Mutations in a nanobody designed against a Paenibacillus phage tail protein

Target, a phage tail protein from Paenibacillus (possibly a single domain): MEQEQMNLIMGIGPELQFSADIKKTIRVGTVKQIKEVNELHNDGLIKIKYSLAIGTPEEKEVATAKWVEILNIICIEGFDKEEFEDSIPELMESAVERFLLGQQGAG

Starting binder, a 116-residue nanobody (VHH): EVQLVESGGGLVQAGGSLRLFCAASGFLVISYAIAWLRQAPGKRREWVALISKSGITNYADSVKDRFTISRDNAKNTVSLQMNSLKPEDTAIYFCARLGFISVSLWGQGTQVTVSS

The two are predicted to dock like this:
Amino acid sequence: MEQEQMNLIMGIGPELQFSADIKKTIRVGTVKQIKEVNELHNDGLIKIKYSLAIGTPEEKEVATAKWVEILNIICIEGFDKEEFEDSIPELMESAVERFLLGQQGAG
Amino acid sequence: EVQLVESGGGLVQAGGSLRLFCAASGFLVISYAIAWLRQAPGKRREWVALISKSGITNYADSVKDRFTISRDNAKNTVSLQMNSLKPEDTAIYFCARLGFISVSLWGQGTQVTVSS
């Protein structure tokens, strides 16, 4: 049994970068975790998803907290607000997509 | 050459309707979330409506049930139907291409003036 099989059993996915200084290991998520993360792609959360770009200051704070919560779910090492603020936005989006797609490709 | 161009603004009486258009060039509107925002004189720019890549829409409370955002992928445009207009809707209206946490492209804006 090689390291890749051991990683899958332990729920350990790929390492991804979020900035030059921020690297995280993405989880192979449980059904519950996948469900929570998928809320970012559901119609009921669309306002929160885009509130960082176009929301009021209060909406941006709520959205920031939610995004940090989601990144904490998908990153084994955890993720905090300072790291969120220092991360490249497109890499955070890609990490969420990778987490969701990784569940489909694990065979 | 990547740009957004708004049109359809003008003067309309309170209670009237107006349809704004946002034409995209250099990219496909189906590939991005697109929003309408507005800025009244002396006020901060505020969002009005958005449409996601998958076509899901959302509205600010102040315009809900009066405004409708829609997308025409064949014409590569996004539009905003504005019904039951009020003087408070007077503003410059901008369309915007959204990134994940920021606006990635702004249009130049089109003036809407609602008279009483």
């Amino acid at each position: 049994m090689e390291q890749e099989q051991m990683n899958l059993i332990m729920g350990i996915g790929p390492e991804l970068q979020f900035s030059a200084d921020i690297k995280k290991t993405i989880r192979v998520g449980t059904v519950k975790q996948i469900k929570e993360v998928n809320e970012l792609h559901n119609d009921g959360l669309i306002k929160i998803k885009y509130s960082l770009a176009i929301g009021t200051p209060e909406e941006k704070e709520v959205a920031t907290a939610k995004w940090v919560e989601i990144l904490n779910i998908i990153c084994i090492e955890g993720f905090d607000k300072e790291e969120f603020e220092d991360s490249i936005p497109e890499l955070m989006e890609s990490a969420v997509e990778r987490f969701l797609l990784g569940q489909q490709g694990a065979g | 050459e990547v740009q957004l161009v708004e049109s359809g603004g003008g003067l309309v009486q309170a209670g009237g309707s107006l349809r704004l258009f946002c034409a995209a060039s250099g990219f496909l509107v189906i590939s991005y979330a697109i929003a309408w925002l507005r800025q009244a004189p002396g006020k901060r720019r505020e969002w009005v409506a958005l449409i996601s890549k998958s076509g899901i829409t959302n509205y600010a409370d102040s315009v809900k049930d009066r405004f409708t955002i829609s997308r025409d992928n064949a014409k590569n445009t996004v539009s905003l139907q504005m019904n039951s207009l009020k003087p408070e809707d007077t503003a410059i209206y901008f369309c915007a291409r959204l990134g994940f946490i920021s606006v990635s492209l702004w249009g130049q804006g089109t003036q809407v003036t609602v008279s009483s």

The site was a largely helical surface of the target. In the starting model, target I46, K47, Y50 and I54 met the binder's framework, CDR1, CDR2 and the base of CDR3, while target L52, W67, P89 and M92 met F100 and I101 of CDR3. All structures and outcomes described here were computed, and none was measured. Residues are numbered sequentially along each chain, without an antibody numbering scheme. Mutations always belong to the binder. Each variant was made from and compared with the best design so far, called the reference, which was initially the starting binder.

Variant 1 combined S52F and N58R in CDR2 with V103L in CDR3. Binder S52 and N58 had both rested against target I46, and V103 had grazed target A53 and I54. The predicted effect on binding was a probable impairment, and the reference was kept. No reliable bound arrangement emerged. A phenyl ring may have crowded target I46, and an arginine may have been unwelcome near target K47, but the mutations could not be judged separately.

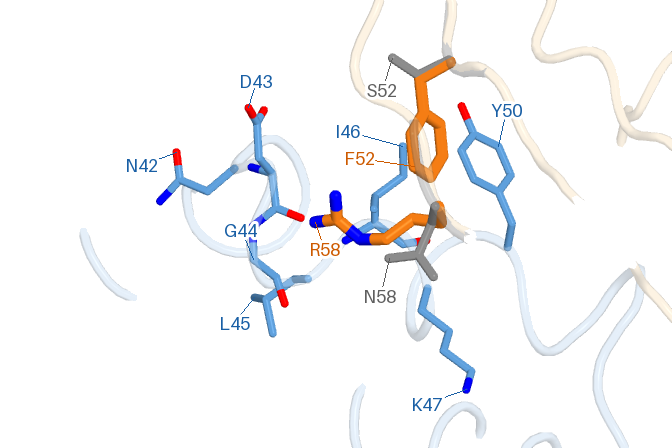
S52F and N58R laid onto the reference pose near target I46, K47 and Y50, with old side chains in gray, new ones in orange and target residues in blue. Each close-up shows one of several predicted models, with close polar atoms joined by dashes; some don't hold up in repeat predictions, and the text doesn't count them.

Variant 2 carried A33E in CDR1 with L98Y and F100N in CDR3. Binder A33 had touched target Y50, L98 had touched target Y50 and I54, and F100 had lain against target W67, P89 and M92. These changes seemed to hurt predicted binding, and they were dropped. The complex could not be modelled with confidence. Each mutation put a polar or charged group into a mostly nonpolar contact, where it would probably have had to shed water without finding a partner.

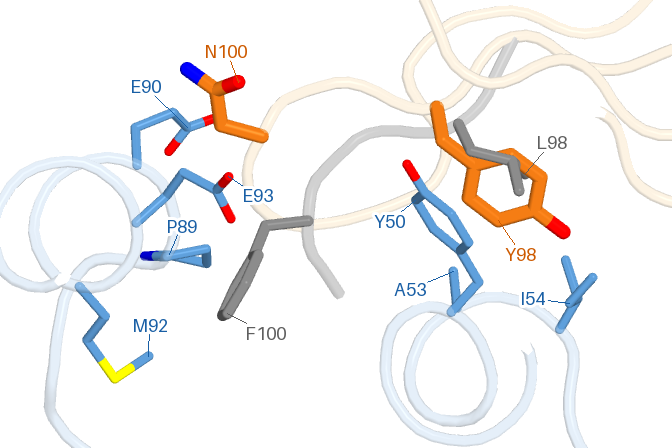
F100N and L98Y laid onto the reference pose, with target Y50, I54, P89 and M92.

Variant 3 introduced I56W in CDR2 with F100V and S102V in CDR3. Binder I56 had contacted target I46, F100 had met target W67, P89 and M92, and S102 had only brushed target A53. Grafting these mutations onto the reference loosened its predicted grip, so none was retained. The binder had no dependable placement. Valine is shorter than phenylalanine and may have left the nonpolar patch underfilled, although the other mutations could have contributed.

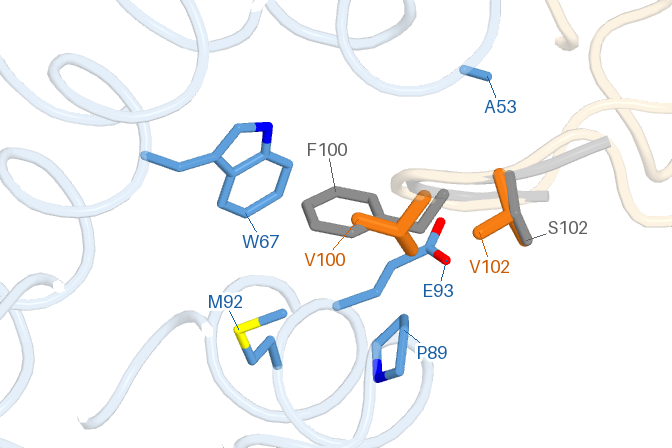
F100V and S102V, shown with target A53, W67, P89 and M92.

Variant 4 paired L50R in CDR2 with G99T in CDR3. Binder L50 had sat against target I46 and Y50, while G99 had made marginal contact with target Y50 and A53. Predicted affinity turned out lower, and the reference stood. With no trustworthy model of the complex, the cause remained uncertain. One plausible cost was the replacement of leucine by a long, charged side chain between hydrophobic target residues.

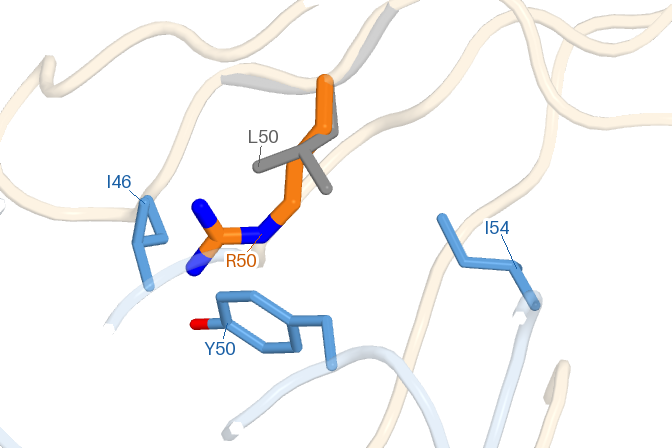
L50R laid onto the reference pose beside target I46, Y50 and I54.

Variant 5 brought together I56P, L98Y and G99K. Binder I56 had touched target I46, L98 had covered target Y50 and I54, and G99 had lain just within reach of target Y50 and A53. With these mutations present, the hold on the target was predicted to loosen, and they were discarded. The binding geometry was left unresolved. Proline may have constrained CDR2, and tyrosine may have fitted the leucine's space poorly. L98Y had also appeared in variant 2, but neither case isolated it.

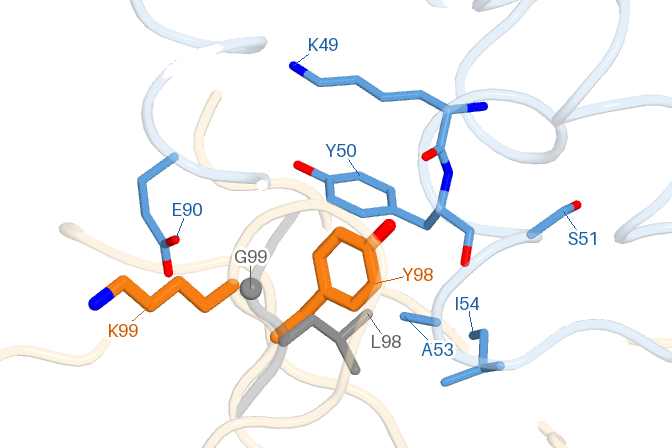
L98Y and G99K laid onto the reference pose near target K49, Y50, A53 and I54.

Variant 6 placed tyrosines at adjacent CDR3 positions through G99Y and F100Y. Binder G99 had skimmed target Y50 and A53, and F100 had engaged target W67, P89 and M92. The computed result was a probable impairment of binding, leaving the reference unchanged. No convincing complex was obtained. F100Y added only a hydroxyl, which might have been costly to bury, whereas G99Y added a whole ring and reduced the backbone's freedom. Either could have been responsible.

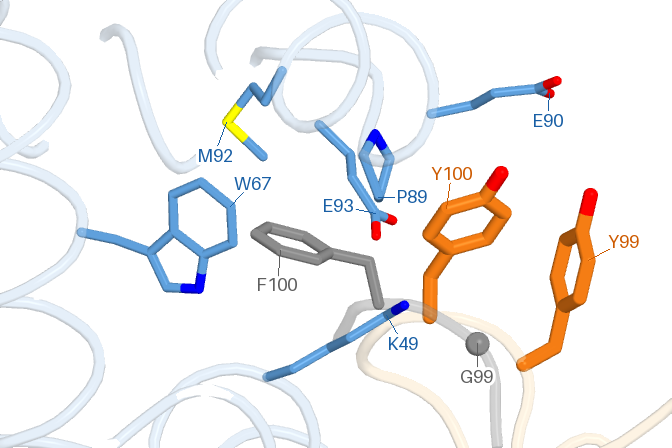
F100Y and G99Y, shown with target K49, W67, P89, M92 and E93.

Variant 7 combined F100G and S102M in CDR3. Binder F100 had nestled against target W67, P89 and M92, while S102 had scarcely reached target A53. The pair seemed to hurt modelled binding and was not carried forward. The binder's position on the target was uncertain. Glycine removed the aromatic side chain altogether and probably made the loop more flexible, losses that a nearby methionine apparently did not offset.

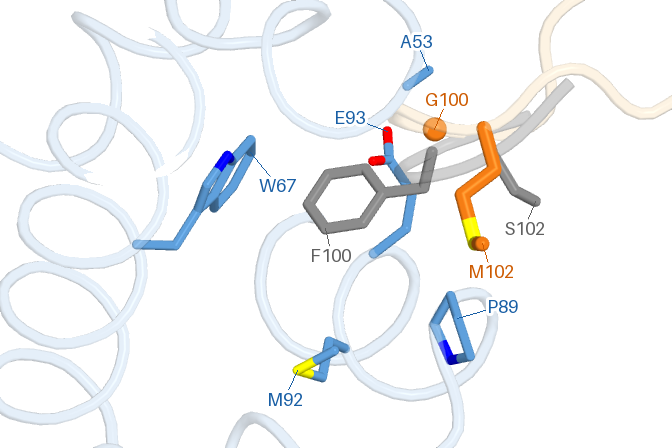
F100G and S102M laid onto the reference pose, with target A53, W67, P89 and M92.

Variant 8 comprised N58D in CDR2 with G99Q and I101F in CDR3. Binder N58 had touched target I46, G99 had grazed target Y50 and A53, and I101 had contacted target L52 and P89. Adding these mutations improved the predicted grip, and this variant became the reference. Binder F101 kept the isoleucine's partners, extended to target W67, F84, M92 and E93, and formed a backbone hydrogen bond to E93. Binder D58 remained against target I46, Q99 came into light contact with target E90 and E93, and F100 lost target P89. The larger ring at position 101 probably filled the hydrophobic pocket more completely, although the gain belonged to the three mutations together.

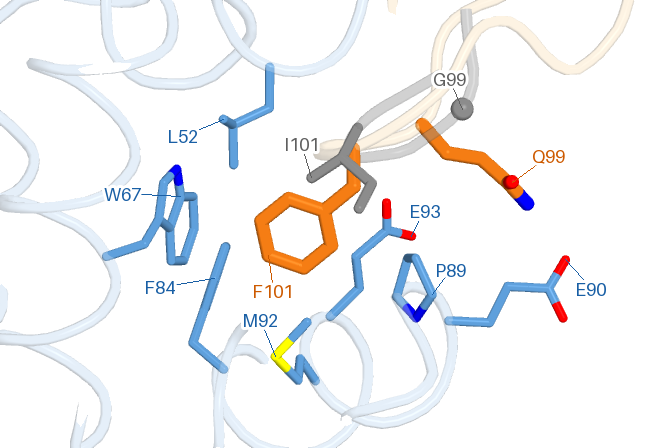
I101F and G99Q, shown with target L52, W67, F84, P89, M92 and E93.

Variant 9 carried A35Q in CDR1, I56V in CDR2 and F100Q in CDR3. Binder A35 had lightly touched target I54, I56 had met target I46, and F100 now lay against target K49, W67 and E93. Computed affinity turned out far lower, and the reference was retained. No credible bound structure was found. Glutamine at position 100 gave up a flat surface suited to target W67, and glutamine at position 35 may have been too large for the space beside target I54.

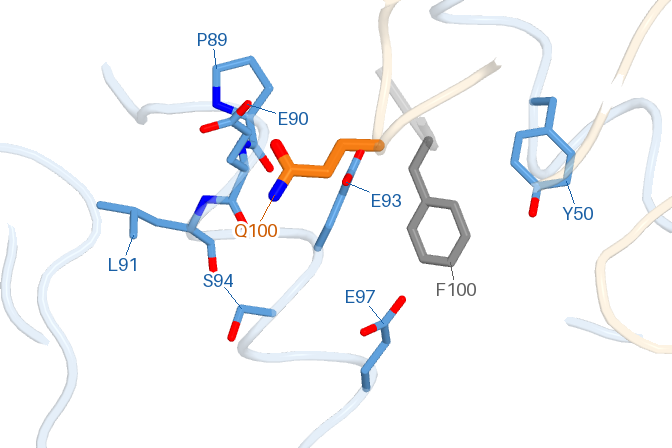
F100Q laid onto the reference pose near target Y50, P89, E90 and E93.

Variant 10 paired S31N in CDR1 with S102Y in CDR3. Binder S31 had made no steady contact with the target, and S102 had merely brushed target A53. With both mutations in place, the hold was predicted to tighten greatly, and this variant became the reference. Binder Y102 lay across target P89, E90 and E93, and neighbouring F101 gained target V96. Binder N31 stayed clear of the target, so tyrosine was the likelier source of the gain, though it was not tested alone. Its ring could cover proline and the aliphatic parts of the glutamates while its hydroxyl tolerated the polar surroundings.

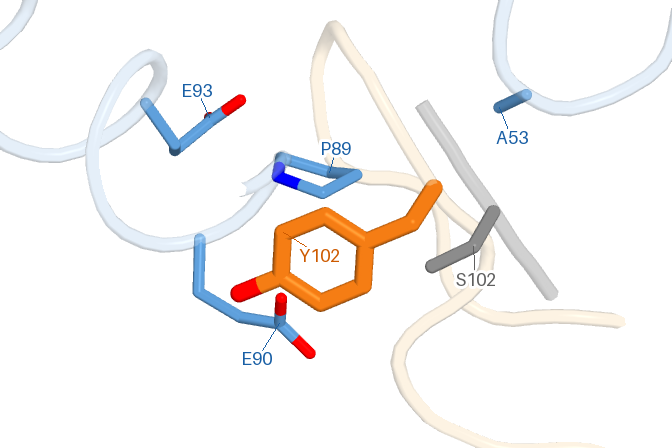
S102Y, shown with target A53, P89, E90 and E93.

Variant 11 introduced S52L in CDR2 and V103L in CDR3. Binder S52 had contacted target I46, and V103 now rested on target A53. The prediction was a probable impairment, and a large one, so both were rejected. The complex had no well-defined arrangement. As in variant 1, both positions had been enlarged at once. This suggested that at least one had little spare room, without showing which.

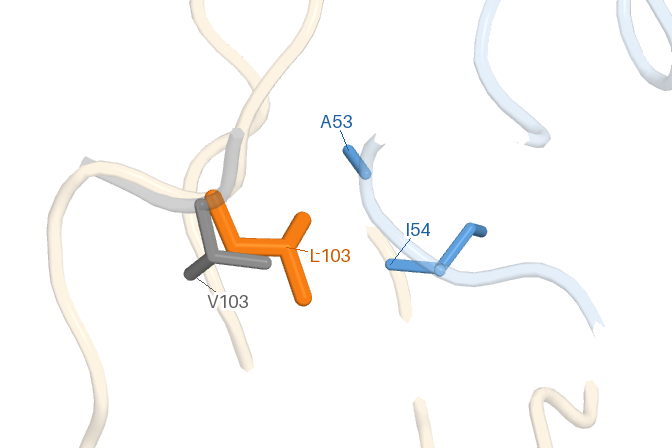
V103L laid onto the reference pose beside target A53 and I54.

Variant 12 combined S52R and F101Y. Binder S52 had adjoined target I46. Binder F101 had occupied the pocket formed by target L52, W67, F84, P89, M92 and V96, also touching target E93 and hydrogen-bonding to it through the backbone. The changes seemed to hurt predicted binding severely, and the reference stood. No reliable complex was produced. A tyrosine hydroxyl may have lacked a partner in this nonpolar pocket, and arginine again put bulk at position 52.

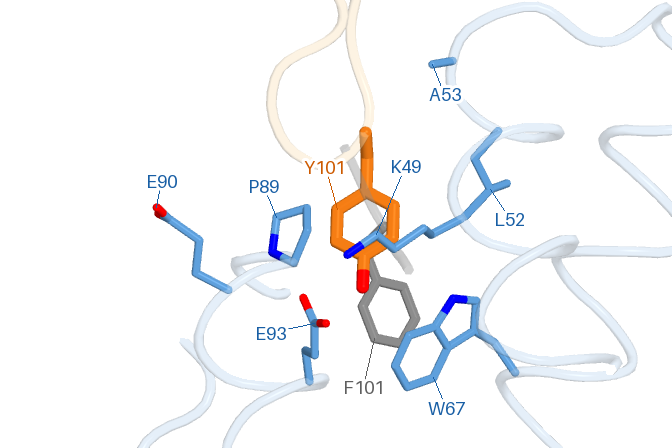
F101Y, shown with target L52, W67, P89 and E93.

Variant 13 comprised A35S, S52A and F100V. Binder A35 had grazed target I54, and S52 had touched target I46. In this reference, F100 spanned target H41, K49, Y50, W67, E93 and V96, with a backbone hydrogen bond to E93. Grafting on the mutations weakened the modelled grip, and they were dropped. Binder S35 still grazed target I54, A52 only just reached target I46, and V100 retained only target K49, W67 and E93. The backbone bonds from positions 100 and 101 to target E93 disappeared, as did a hydrogen bond from binder W47 to target E59 and the contact of binder D58 with target K47. Binder L50 gained target Y50. The smaller valine probably supported CDR3 less well, though its effect was not isolated.

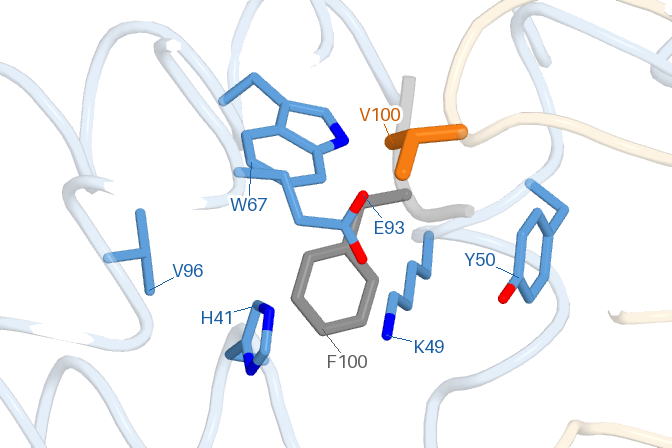
F100V, shown with target H41, K49, Y50, W67, E93 and V96.

Variant 14 paired I56K with Y102I. Binder I56 by now made only glancing contact with target I46, while Y102 covered target P89, E90 and E93. Affinity was predicted to be lower, and the reference was kept. Binder K56 reached target D43, but I102 held only target P89. Binder F101 lost target V96 and its backbone bond to target E93, and D58 lost target K47. The short, branched isoleucine probably could not span the surface covered by tyrosine, and the lysine's approach to an acidic residue was evidently insufficient compensation.

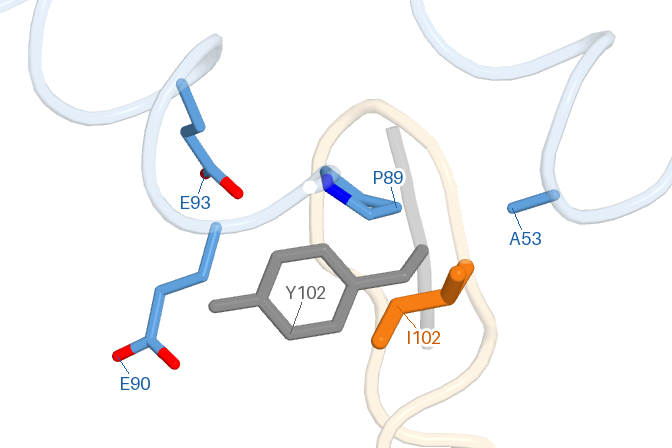
Y102I, shown with target A53, P89, E90 and E93.

Variant 15 changed adjacent CDR3 residues through F100S and F101W. Binder F100 had stretched across target H41, K49, Y50, W67, E93 and V96, F101 had filled the pocket around target L52 and F84, and both backbones had bonded to target E93. With these mutations, the hold was expected to loosen greatly, and neither was retained. Binder S100 made a hydrogen bond to target E93 but lost the ring's packing. Binder W101 remained in the pocket but lost target E93 and V96. Binder Y102 also left target E93, and D58 left target I46 and K47, although L50 gained target Y50. A hydrogen bond apparently could not replace broad aromatic contact, and tryptophan may have sat awkwardly in the pocket.

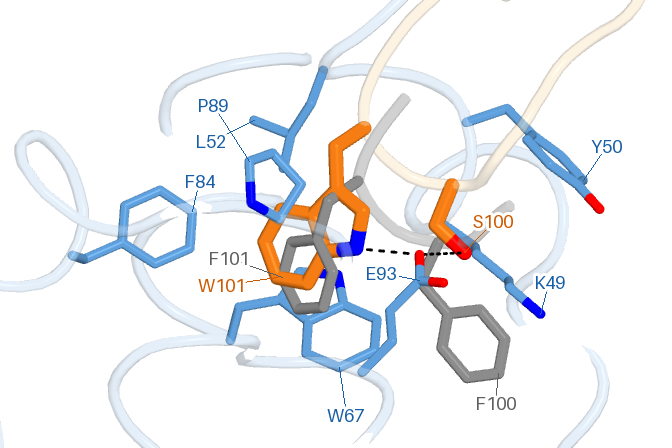
F101W and F100S, shown with target Y50, L52, W67, F84, P89 and E93.

Variant 16 carried D58Y and Y102T. Binder D58 had contacted target I46 and K47, and Y102 had lain on target P89, E90 and E93. The modelled outcome was a probable impairment of large size, so the reference was unchanged. The binder shifted on the target. Its Y58 met target L45 and I46, while T102 only brushed target A53. Binder W47 lost target K47 and its bond to target E59, and F100 lost target K49. New contacts joined binder L50 to target Y50 and F100 to target E90, and a hydrogen bond linked the backbones of binder F101 and target A53. Removing both the ring at position 102 and the negative charge near target K47 probably weakened separate anchors.

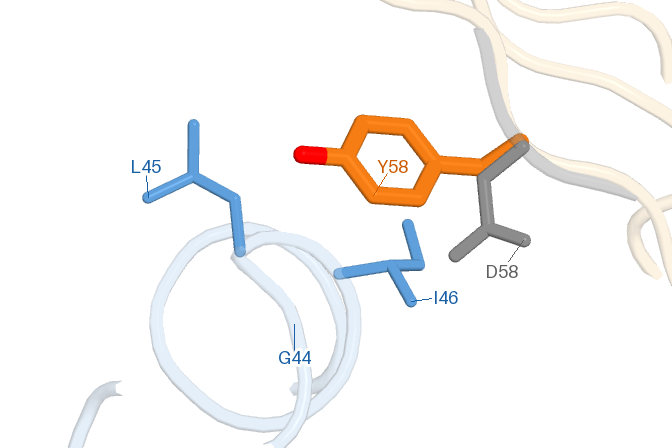
D58Y near target G44, L45 and I46, with the old binder laid onto the new pose.

Variant 17 combined V29L in CDR1 with I56D in CDR2. Binder V29 had no persistent target contact, and I56 had only skimmed target I46. The changes seemed to help predicted binding, and this variant became the reference. Binder L29 remained away from the target, and D56 still only skimmed target I46. Elsewhere, binder L50 gained target K47 and F100 lost target K49. These contacts did not explain the improvement. Aspartate may have suited a largely exposed position, or leucine may have helped settle CDR1.

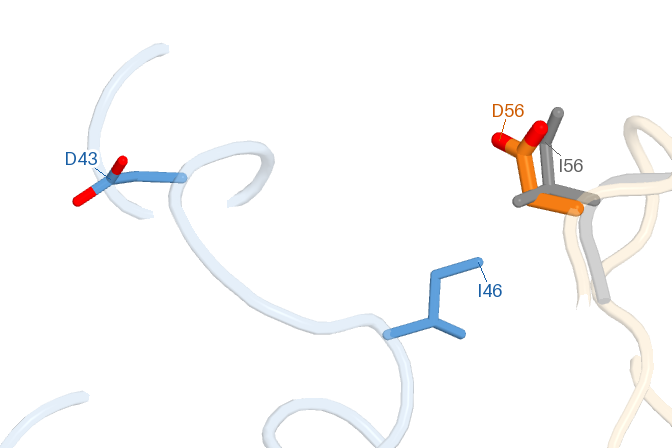
I56D, shown with target D43 and I46.

Variant 18 paired S52D with Y102W. Binder S52 had touched target I46, and Y102 had covered target P89, E90 and E93. Introducing the pair loosened the computed grip, and the reference stood. Binder D52 contacted target Y50 in place of I46, while W102 kept the tyrosine's partners. However, binder F100 and F101 both lost target V96, and F101 lost its backbone bond to target E93. The larger indole may have displaced the neighbouring loop residues, or the new charge at position 52 may have altered the binder's seating.

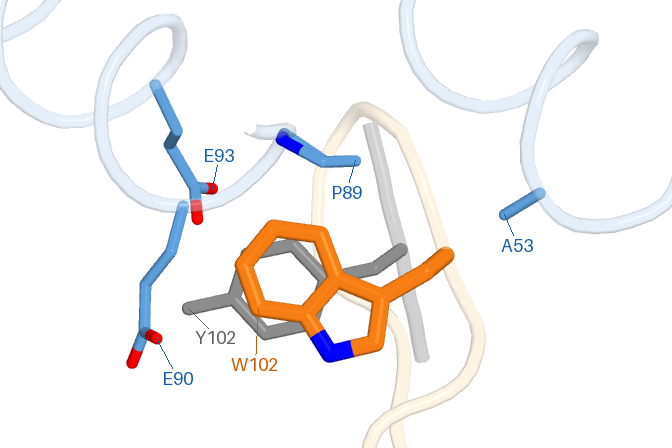
Y102W, shown with target A53, P89, E90 and E93.

Variant 19 introduced F100D and F101L. Binder F100 had contacted target H41, Y50, W67, E93 and V96, F101 had filled the adjoining hydrophobic pocket, and both had formed backbone bonds to target E93. Predicted affinity turned out far lower, and the mutations were rejected. The binder could not be placed with confidence. Both central rings were gone, and the aspartate may also have been repelled by target E93.

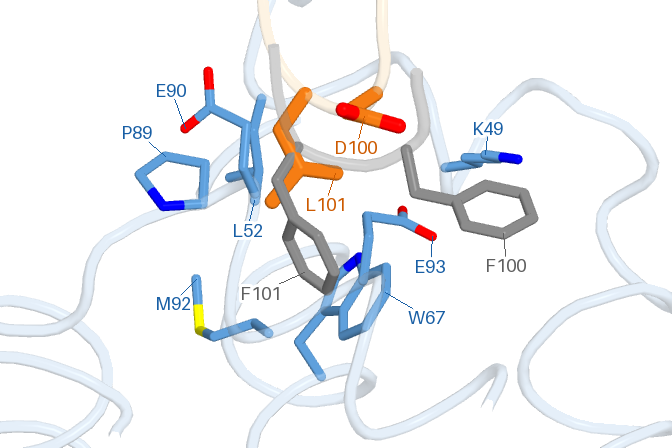
F101L and F100D, shown with target L52, W67, P89, M92 and E93.

The best design overall was variant 17, which carried V29L, S31N, I56D, N58D, G99Q, I101F and S102Y. It was predicted to bind far better than the starting binder, although its modelled interface was only moderately confident.

Final sequence: EVQLVESGGGLVQAGGSLRLFCAASGFLLINYAIAWLRQAPGKRREWVALISKSGDTDYADSVKDRFTISRDNAKNTVSLQMNSLKPEDTAIYFCARLQFFYVSLWGQGTQVTVSS

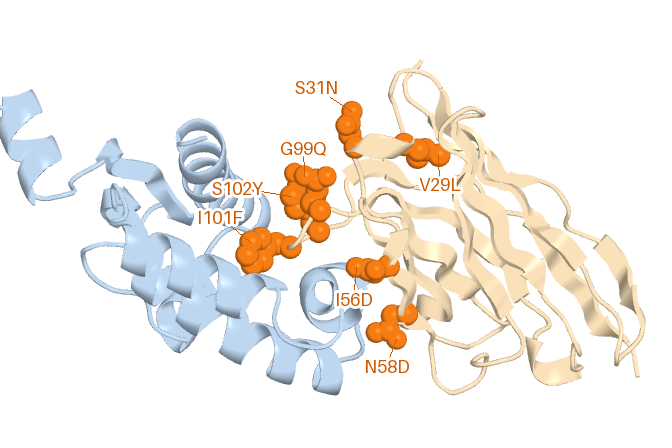
The whole final complex, with the target in pale blue, the binder in pale orange and the side chains that differ from the start as orange spheres.

For this target, the predictions favored a run of aromatic residues in CDR3. Binder F101 filled the pocket of target L52, W67, F84, P89, M92 and V96, F100 covered target H41, Y50, W67 and V96, and Y102 lay over target P89 and E90. Target E93 tied the loop together, touching each ring and forming hydrogen bonds with binder Q99 and the backbones of F100 and F101. A second, mostly hydrophobic patch at target I46, Y50, A53 and I54 was met by binder A33, L37, W47, L50, S52, L98 and V103. Beside it, binder D58 bonded to the backbone of target K47, and binder W47 to target E59.

The predictions thus favored phenylalanine at binder positions 100 and 101, tyrosine at 102, glutamine at 99, serine at 52, leucine at 50 and 98, and aspartate at 56 and 58. They disfavored any tested replacement of F100, F101 or Y102, including other aromatics, as well as bulk at 52 or 103 and charge at 33 or 50. Because every variant carried more than one mutation, these preferences remained inferences from combined changes.